Student: The site on this putative anti-sigma-B factor antagonist from Legionella features a helix-borne phenylalanine, ringed by hydrophobic binder side chains.

The target is: MKINAFKPSSEMTFSTVQVDRERLVKYVRETTGDVIKLDLSEVTHCDSAGLALLIEAKRLSTQRSKVCQVEDMPKAVHALAEFCGVDGILNKNEINPM

The starting minibinder is: LEELYEELENLSGKLEDLVDEKFEEAEEGEEEDFEGLFRYILFLWRYALRGPAREYALKNLGSEEAKEILETEIKAAKKAIKALA

A model of the two together, with the target as the first chain:
């Protein structure tokens, strides 16, 4: 069974973020390619803890010289990112610099 | 809508105090991983609660969606406070 993308819990919330962070760290460590993919297609709820997880994913990927791509970001996650002022970071940074 | 912002601001302050107290003396060991997560959350709320950010959110998302987000964030803040209690 191959994991081409990391899927967080369907609730990206404070309740799940610590377990998902541990899974994320392992995924980033074990991925051999240069791209870390986050598949958000099953995410139905997100709060700022979930957003912090996405920011952490981008940071961890950069530390390993990898590009973090967020795929299928739900409208609710995008809206939260705008609400918190981090939508530019999530849309732009990991693919590496402009 | 103003009432929701005020409630989140109050909860954010409570969480910040708890984080400062709980993690100030726990420099060693694994509990520091939890501190980083809480600090990111607090940073996100500090930005979102500023006047310009509130205006930006209302302009771009509208009051109805901003209200839904605030209700979600208040629930998250309560969970975070409970976890540190």
């Amino acid at each position: 069974m191959k994991i081409n993308a990391f899927k967080p819990s369907s609730e990206m919330t404070f309740s799940t973020v610590q377990v998902d962070r541990e899974r994320l760290v392992k995924y980033v460590r074990e991925t051999t390619g240069d791209v870390i993919k986050l598949d958000l297609s099953e995410v139905t709820h997100c709060d700022s803890a979930g957003l912090a997880l996405l920011i952490e994913a981008k940071r961890l990927s950069t530390q390993r010289s990898k590009v973090c791509q967020v795929e299928d970001m739900p409208k609710a996650v995008h809206a939260l990112a705008e609400f918190c002022g981090v939508d530019g970071i999530l849309n732009k940074n990991e693919i590496n610099p402009m | 809508l103003e009432e929701l912002y005020e409630e989140l601001e109050n909860l954010s302050g409570k969480l910040e105090d708890l984080v400062d107290e709980k993690f100030e003396e726990a420099e060693e060991g694994e509990e520091e991983d939890f501190e980083g997560l809480f600090r990111y959350i607090l940073f996100l709320w500090r930005y979102a609660l500023r006047g310009p950010a509130r205006e930006y959110a209302l302009k771009n998302l509208g009051s109805e969606e901003a209200k839904e987000i605030l209700e979600t964030e208040i629930k998250a803040a309560k969970k975070a406070i409970k976890a540190l209690a």

Tutor: That is target F83. Binder helices 2 and 4 also cover target F14 and S48. All structures here are modeled, and every verdict on binding is a prediction, not a measurement.

Student: Is L44S deleterious to binding?

Tutor: No, it is predicted to be neutral. Leucine, on helix 2, touches target S48, L51, C84 and V86, while serine keeps only C84. The contacts don't explain this tolerance. The starting design remains the running best.

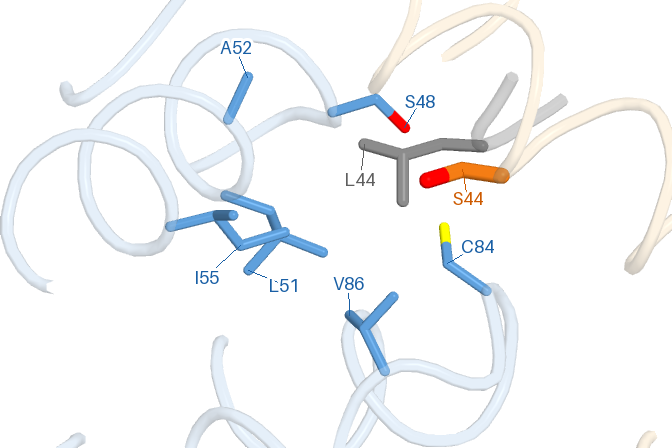
L44S near target L51, C84 and V86, with the old side chain gray, the new orange and target residues blue. The close-ups each come from a single predicted structure, whose polar contacts are dashed; the text follows the consensus of the predictions, so the two can differ.

Student: With N60A, I69S and E73Y, is binding tightened or loosened?

Tutor: Greatly loosened, by the look of the model, which finds no reliable pose. Binder N60 only grazes target E82, but I69 covers target A79, L80 and F83, and E73 hydrogen-bonds to target S48. Losing either of those roles could be costly.

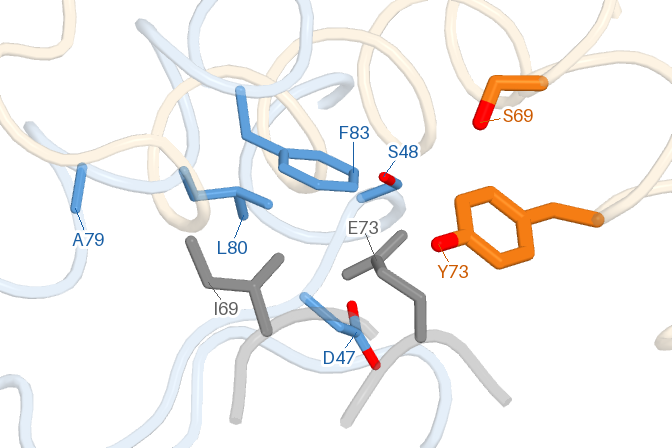
E73Y and I69S, overlaid on the earlier pose, near target S48 and F83.

Student: Do Y5L, I41V and E73T improve recognition?

Tutor: No, predicted recognition worsens sharply, and the pose is uncertain. All three shorten side chains that meet the target: Y5 at F83, I41 at S48 and A49, and E73 at S48. The blame can't be divided.

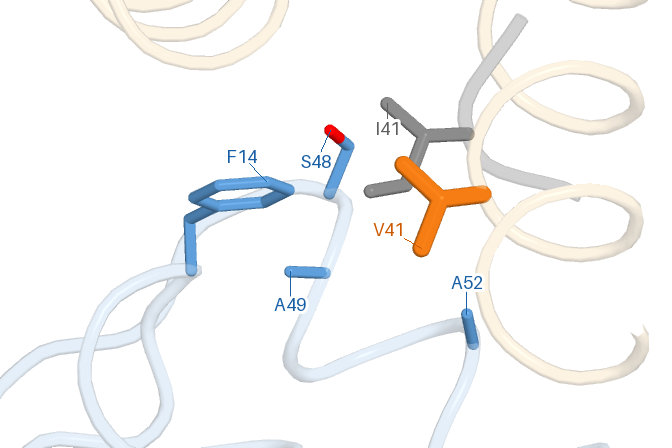
I41V near target S48 and A49.

Student: Is Y56N deleterious?

Tutor: No, it is computed to be neutral and isn't kept. This helix 3 tyrosine only brushes target E82, and asparagine makes no lasting contact, so there is probably little to lose.

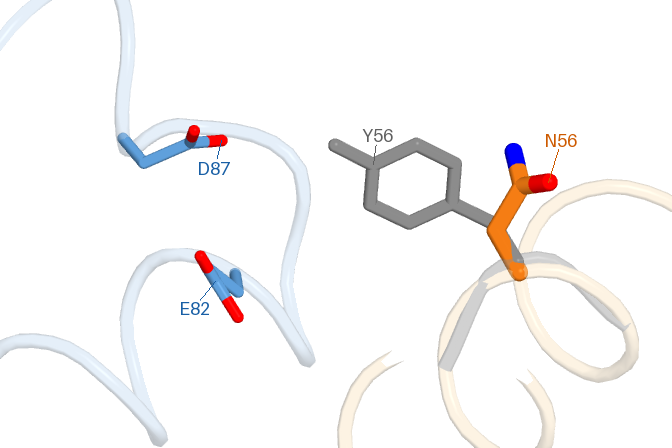
Y56N near target E82 and D87.

Student: Do Y5W, W45N and A80V tighten or loosen binding?

Tutor: They are expected to loosen it greatly, with no trustworthy pose. Larger residues might crowd target F83 at binder position 5 and target F14 at position 80, while W45's packing and hydrogen bond with target S48 are also at stake.

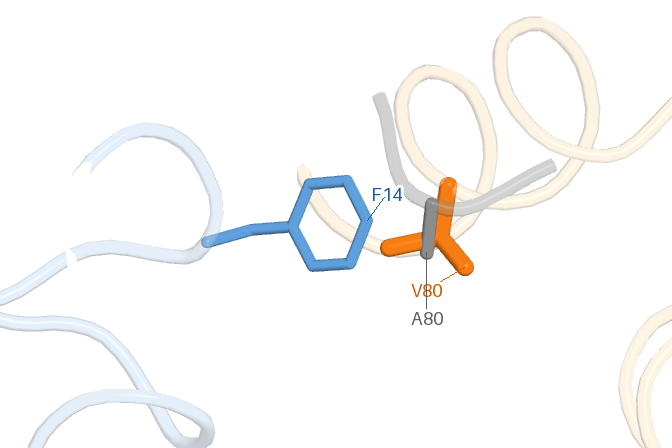
A80V beside target F14.

Student: Do I41L and W45N confer better recognition?

Tutor: No, predicted recognition is far worse, with no dependable pose. Both original residues rest on target S48. Leucine branches differently and asparagine is much smaller than tryptophan, so the fit there may suffer, though neither is isolated.

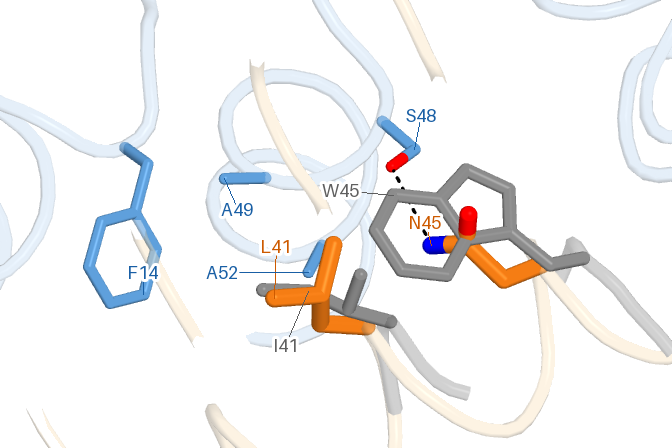
I41L and W45N near target S48 and A49.

Student: Does Y47W harm binding?

Tutor: No, it looks neutral in the model. The ring trades target C84 and G85 for V86. Binder L44 and A48 gain contacts while T72 loses target D47, perhaps an even exchange. The running best is unchanged.

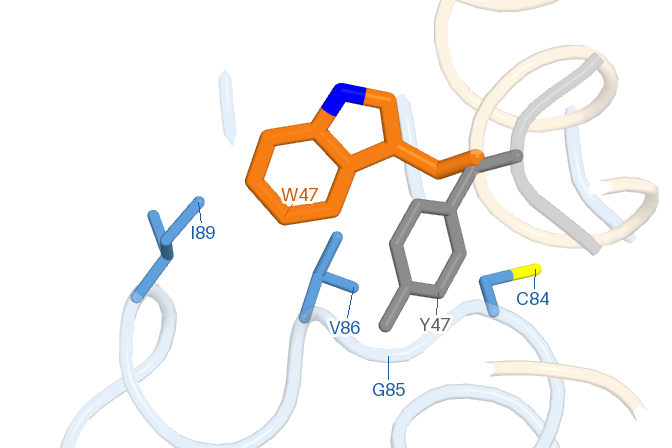
Y47W near target C84, G85 and V86.

Student: With A66W, T72V and E73H, is binding tighter or looser?

Tutor: Much looser, the prediction says, with no settled pose. On helix 4, A66 skims target F83, T72 touches target D47, and E73 accepts hydrogen bonds from target S48. Replacing that glutamate is a recurring suspect, though never the only mutation.

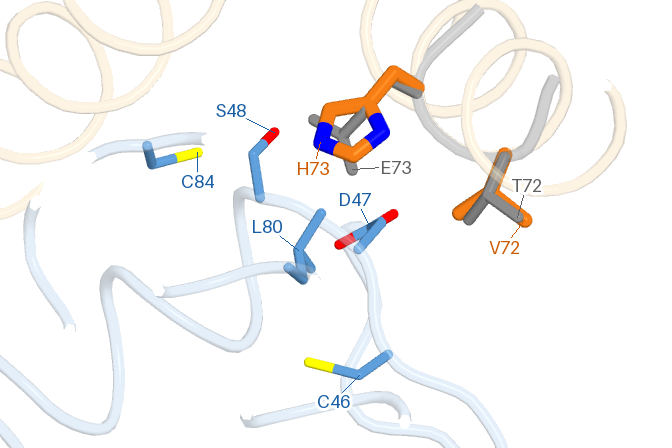
E73H and T72V near target D47 and S48.

Student: Do G36R and W45H improve recognition?

Tutor: Yes, predicted recognition improves, making this the running best. Glycine has no steady contact, whereas arginine forms a salt bridge with target E56 and lies against R59, despite the like charges of target R21 and R59. Histidine only grazes target S48, which tryptophan hydrogen-bonds. The salt bridge is a plausible cause, but the mutations arrive together.

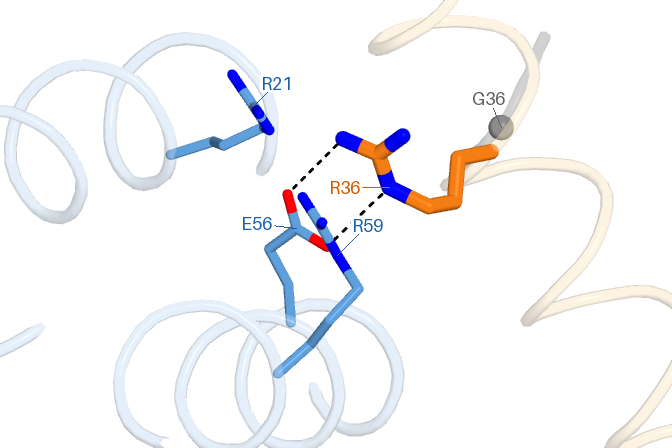
G36R among target R21, E56 and R59.

Student: Is L44V deleterious?

Tutor: Yes, deleterious in the prediction, so leucine stays. Valine keeps target S48, L51 and C84 but no longer reaches I55 or V86. Size alone can't explain it, since serine is tolerated in the starting design. Valine's poor helix propensity or the changed background may matter.

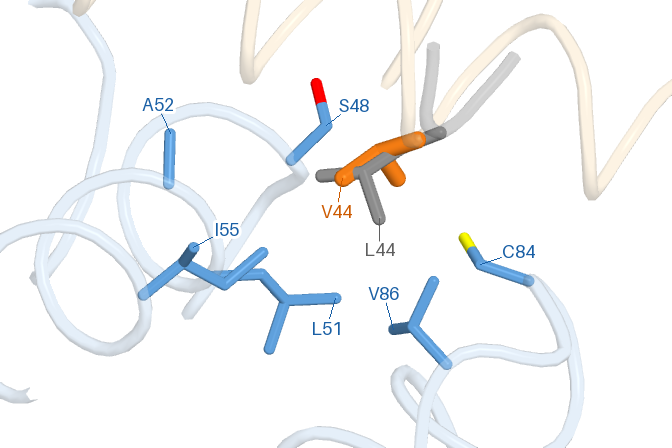
L44V near target L51, I55 and V86.

Student: Does L37M tighten or loosen binding?

Tutor: It tightens it, by the look of the model, and joins the running best. Methionine keeps target R21 and A52, gives up V17, and reaches L53 and E56. Binder Y40 also gains a hydrogen bond to E56. A flexible, unbranched chain seems to suit this partly charged surface.

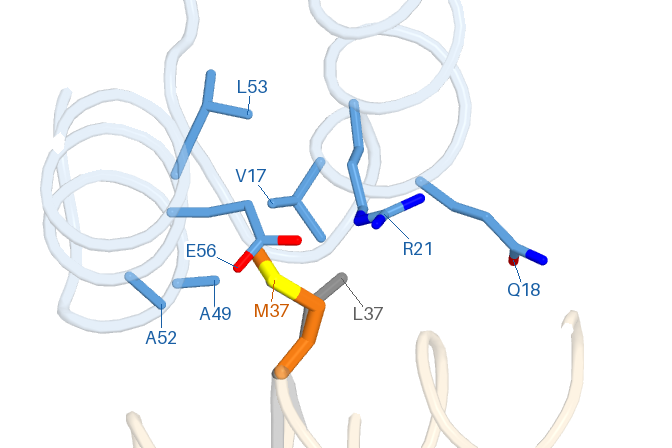
L37M near target R21, A52, L53 and E56.

Student: Do M37K and Y47F improve recognition?

Tutor: No, computed recognition falls steeply, leaving no credible pose. Lysine would bring positive charge beside target R21 and hydrophobic A52 and L53. That seems likelier to hurt than removing a hydroxyl near target C84 and G85, but this step can't separate them.

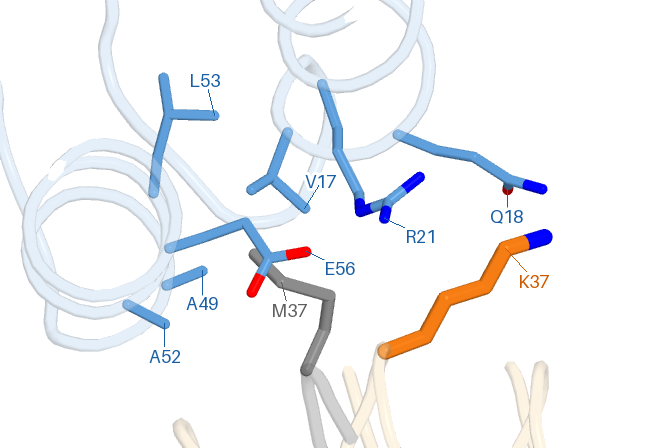
M37K, overlaid on the earlier pose, near target R21, A52 and L53.

Student: Are Y40N and A80H deleterious?

Tutor: Yes, they are predicted to be, and are dropped. Asparagine retains target A52 and I55 but loses tyrosine's packing and hydrogen bond with E56. Histidine touches target F14, as alanine does. The lost reach to E56 may be responsible, though histidine could contribute.

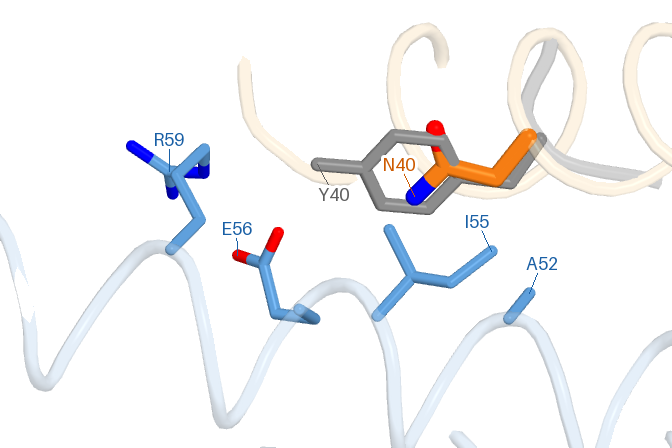
Y40N near target A52, I55 and E56.

Student: With M37D and E73M, is binding tightened or loosened?

Tutor: Greatly loosened in the model, with no convincing pose. Aspartate would put negative charge near target E56 and L53, and methionine cannot reproduce glutamate's hydrogen bonds to target S48. Either could be enough.

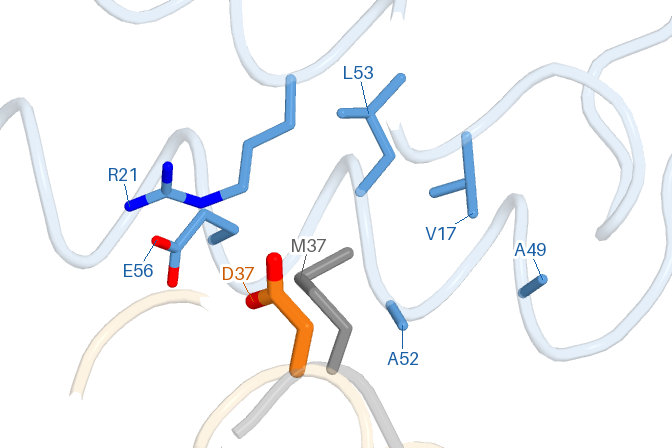
M37D, overlaid on the earlier pose, near target L53 and E56.

Student: Do Y47N, Y56R and A66L confer improved recognition?

Tutor: Yes, predicted recognition improves, and all three enter the running best. N47 swaps ring packing for a hydrogen bond to the backbone of target C84. L66 rests on target F83, which alanine only skims, and binder H45 now hydrogen-bonds to target S48. R56 merely brushes target G85, giving up the hydrogen bond that tyrosine makes to target E82 in this background. No one mutation can take the credit.

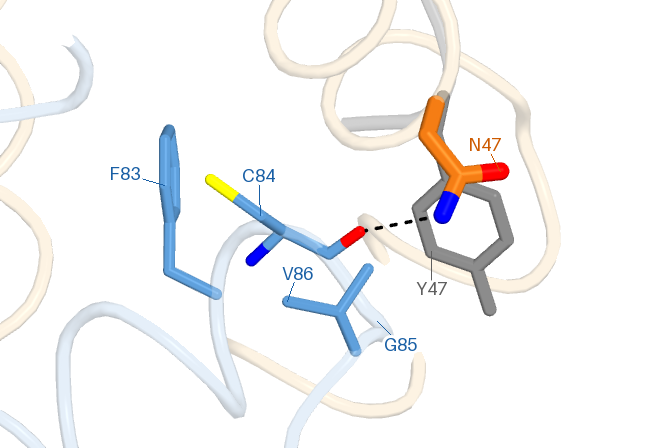
Y47N near target C84 and G85.

Student: Is A57W deleterious?

Tutor: Yes, the model says so, and alanine stays. On helix 3, tryptophan packs against target F83 and hydrogen-bonds to its backbone, where alanine hardly reaches. But binder Y5 loses F83, and H45 loses its bond to target S48. The bulky ring may be displacing useful neighbors.

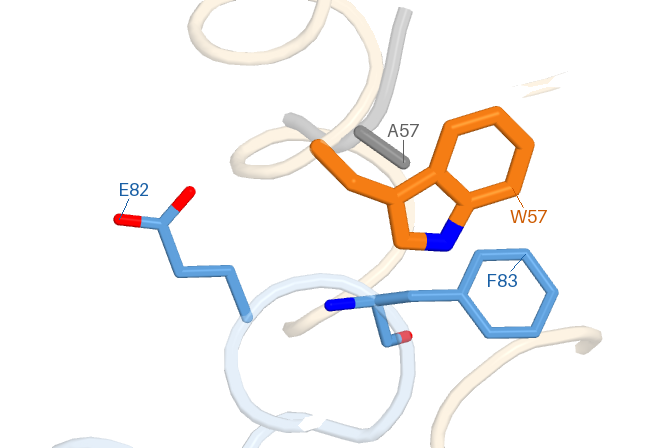
A57W beside target E82 and F83.

Student: Do G29E, F34M and A76V tighten or loosen binding?

Tutor: They are expected to tighten it, and are kept. Binder position 29 has no steady contact either way, M34 loses phenylalanine's contact with target Q18, and V76 touches target D47 as alanine does. Binder I41 newly reaches target F14. Better packing or a steadier helix 2 might help, but the contacts don't settle it.

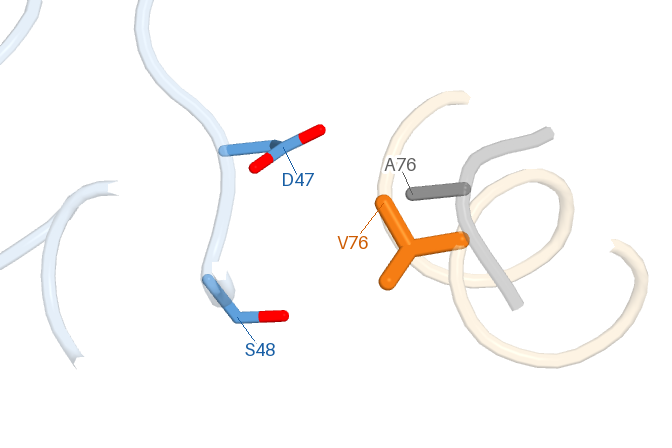
A76V near target D47 and S48.

Student: Which design is best overall?

Tutor: That one, with a confidently modeled interface and far better predicted binding than the start. It carries G29E, F34M, G36R, L37M, W45H, Y47N, Y56R, A66L and A76V.

Its sequence is: LEELYEELENLSGKLEDLVDEKFEEAEEEEEEDMERMFRYILFLHRNALRGPARERALKNLGSEELKEILETEIKVAKKAIKALA

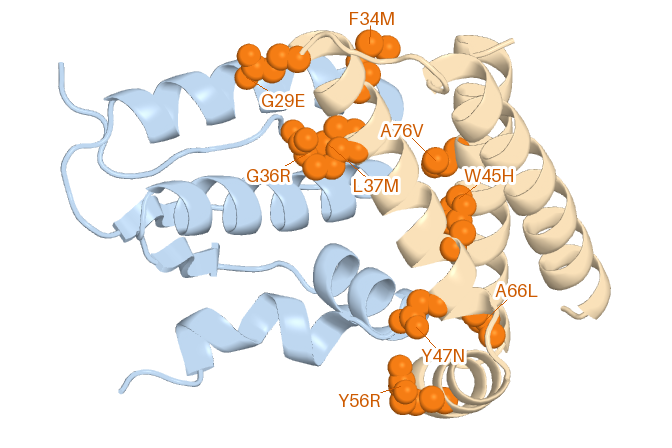
The final complex, with the target pale blue, the binder pale orange and mutated side chains as orange spheres.

Student: So what does this target want from a binder?

Tutor: The predictions favor hydrophobic cover for its phenylalanines: binder Y5, A48, A57, L61, L66, I69 and L70 around target F83, and F38, I41 and A80 against target F14. Between them, binder L44 lies on target L51, I55 and V86.

They also favor well-placed polar partners: binder E73 and H45 for target S48, N47 for the backbone of target C84, and R36 and Y40 for target E56, with flexible, uncharged M37 alongside.

Avoid valine at binder position 44 and tryptophan at 57, each predicted to hurt on its own. Be wary of replacing E73, putting a charge at 37, shortening Y40 or using asparagine at 45, although that evidence comes only from combined mutations.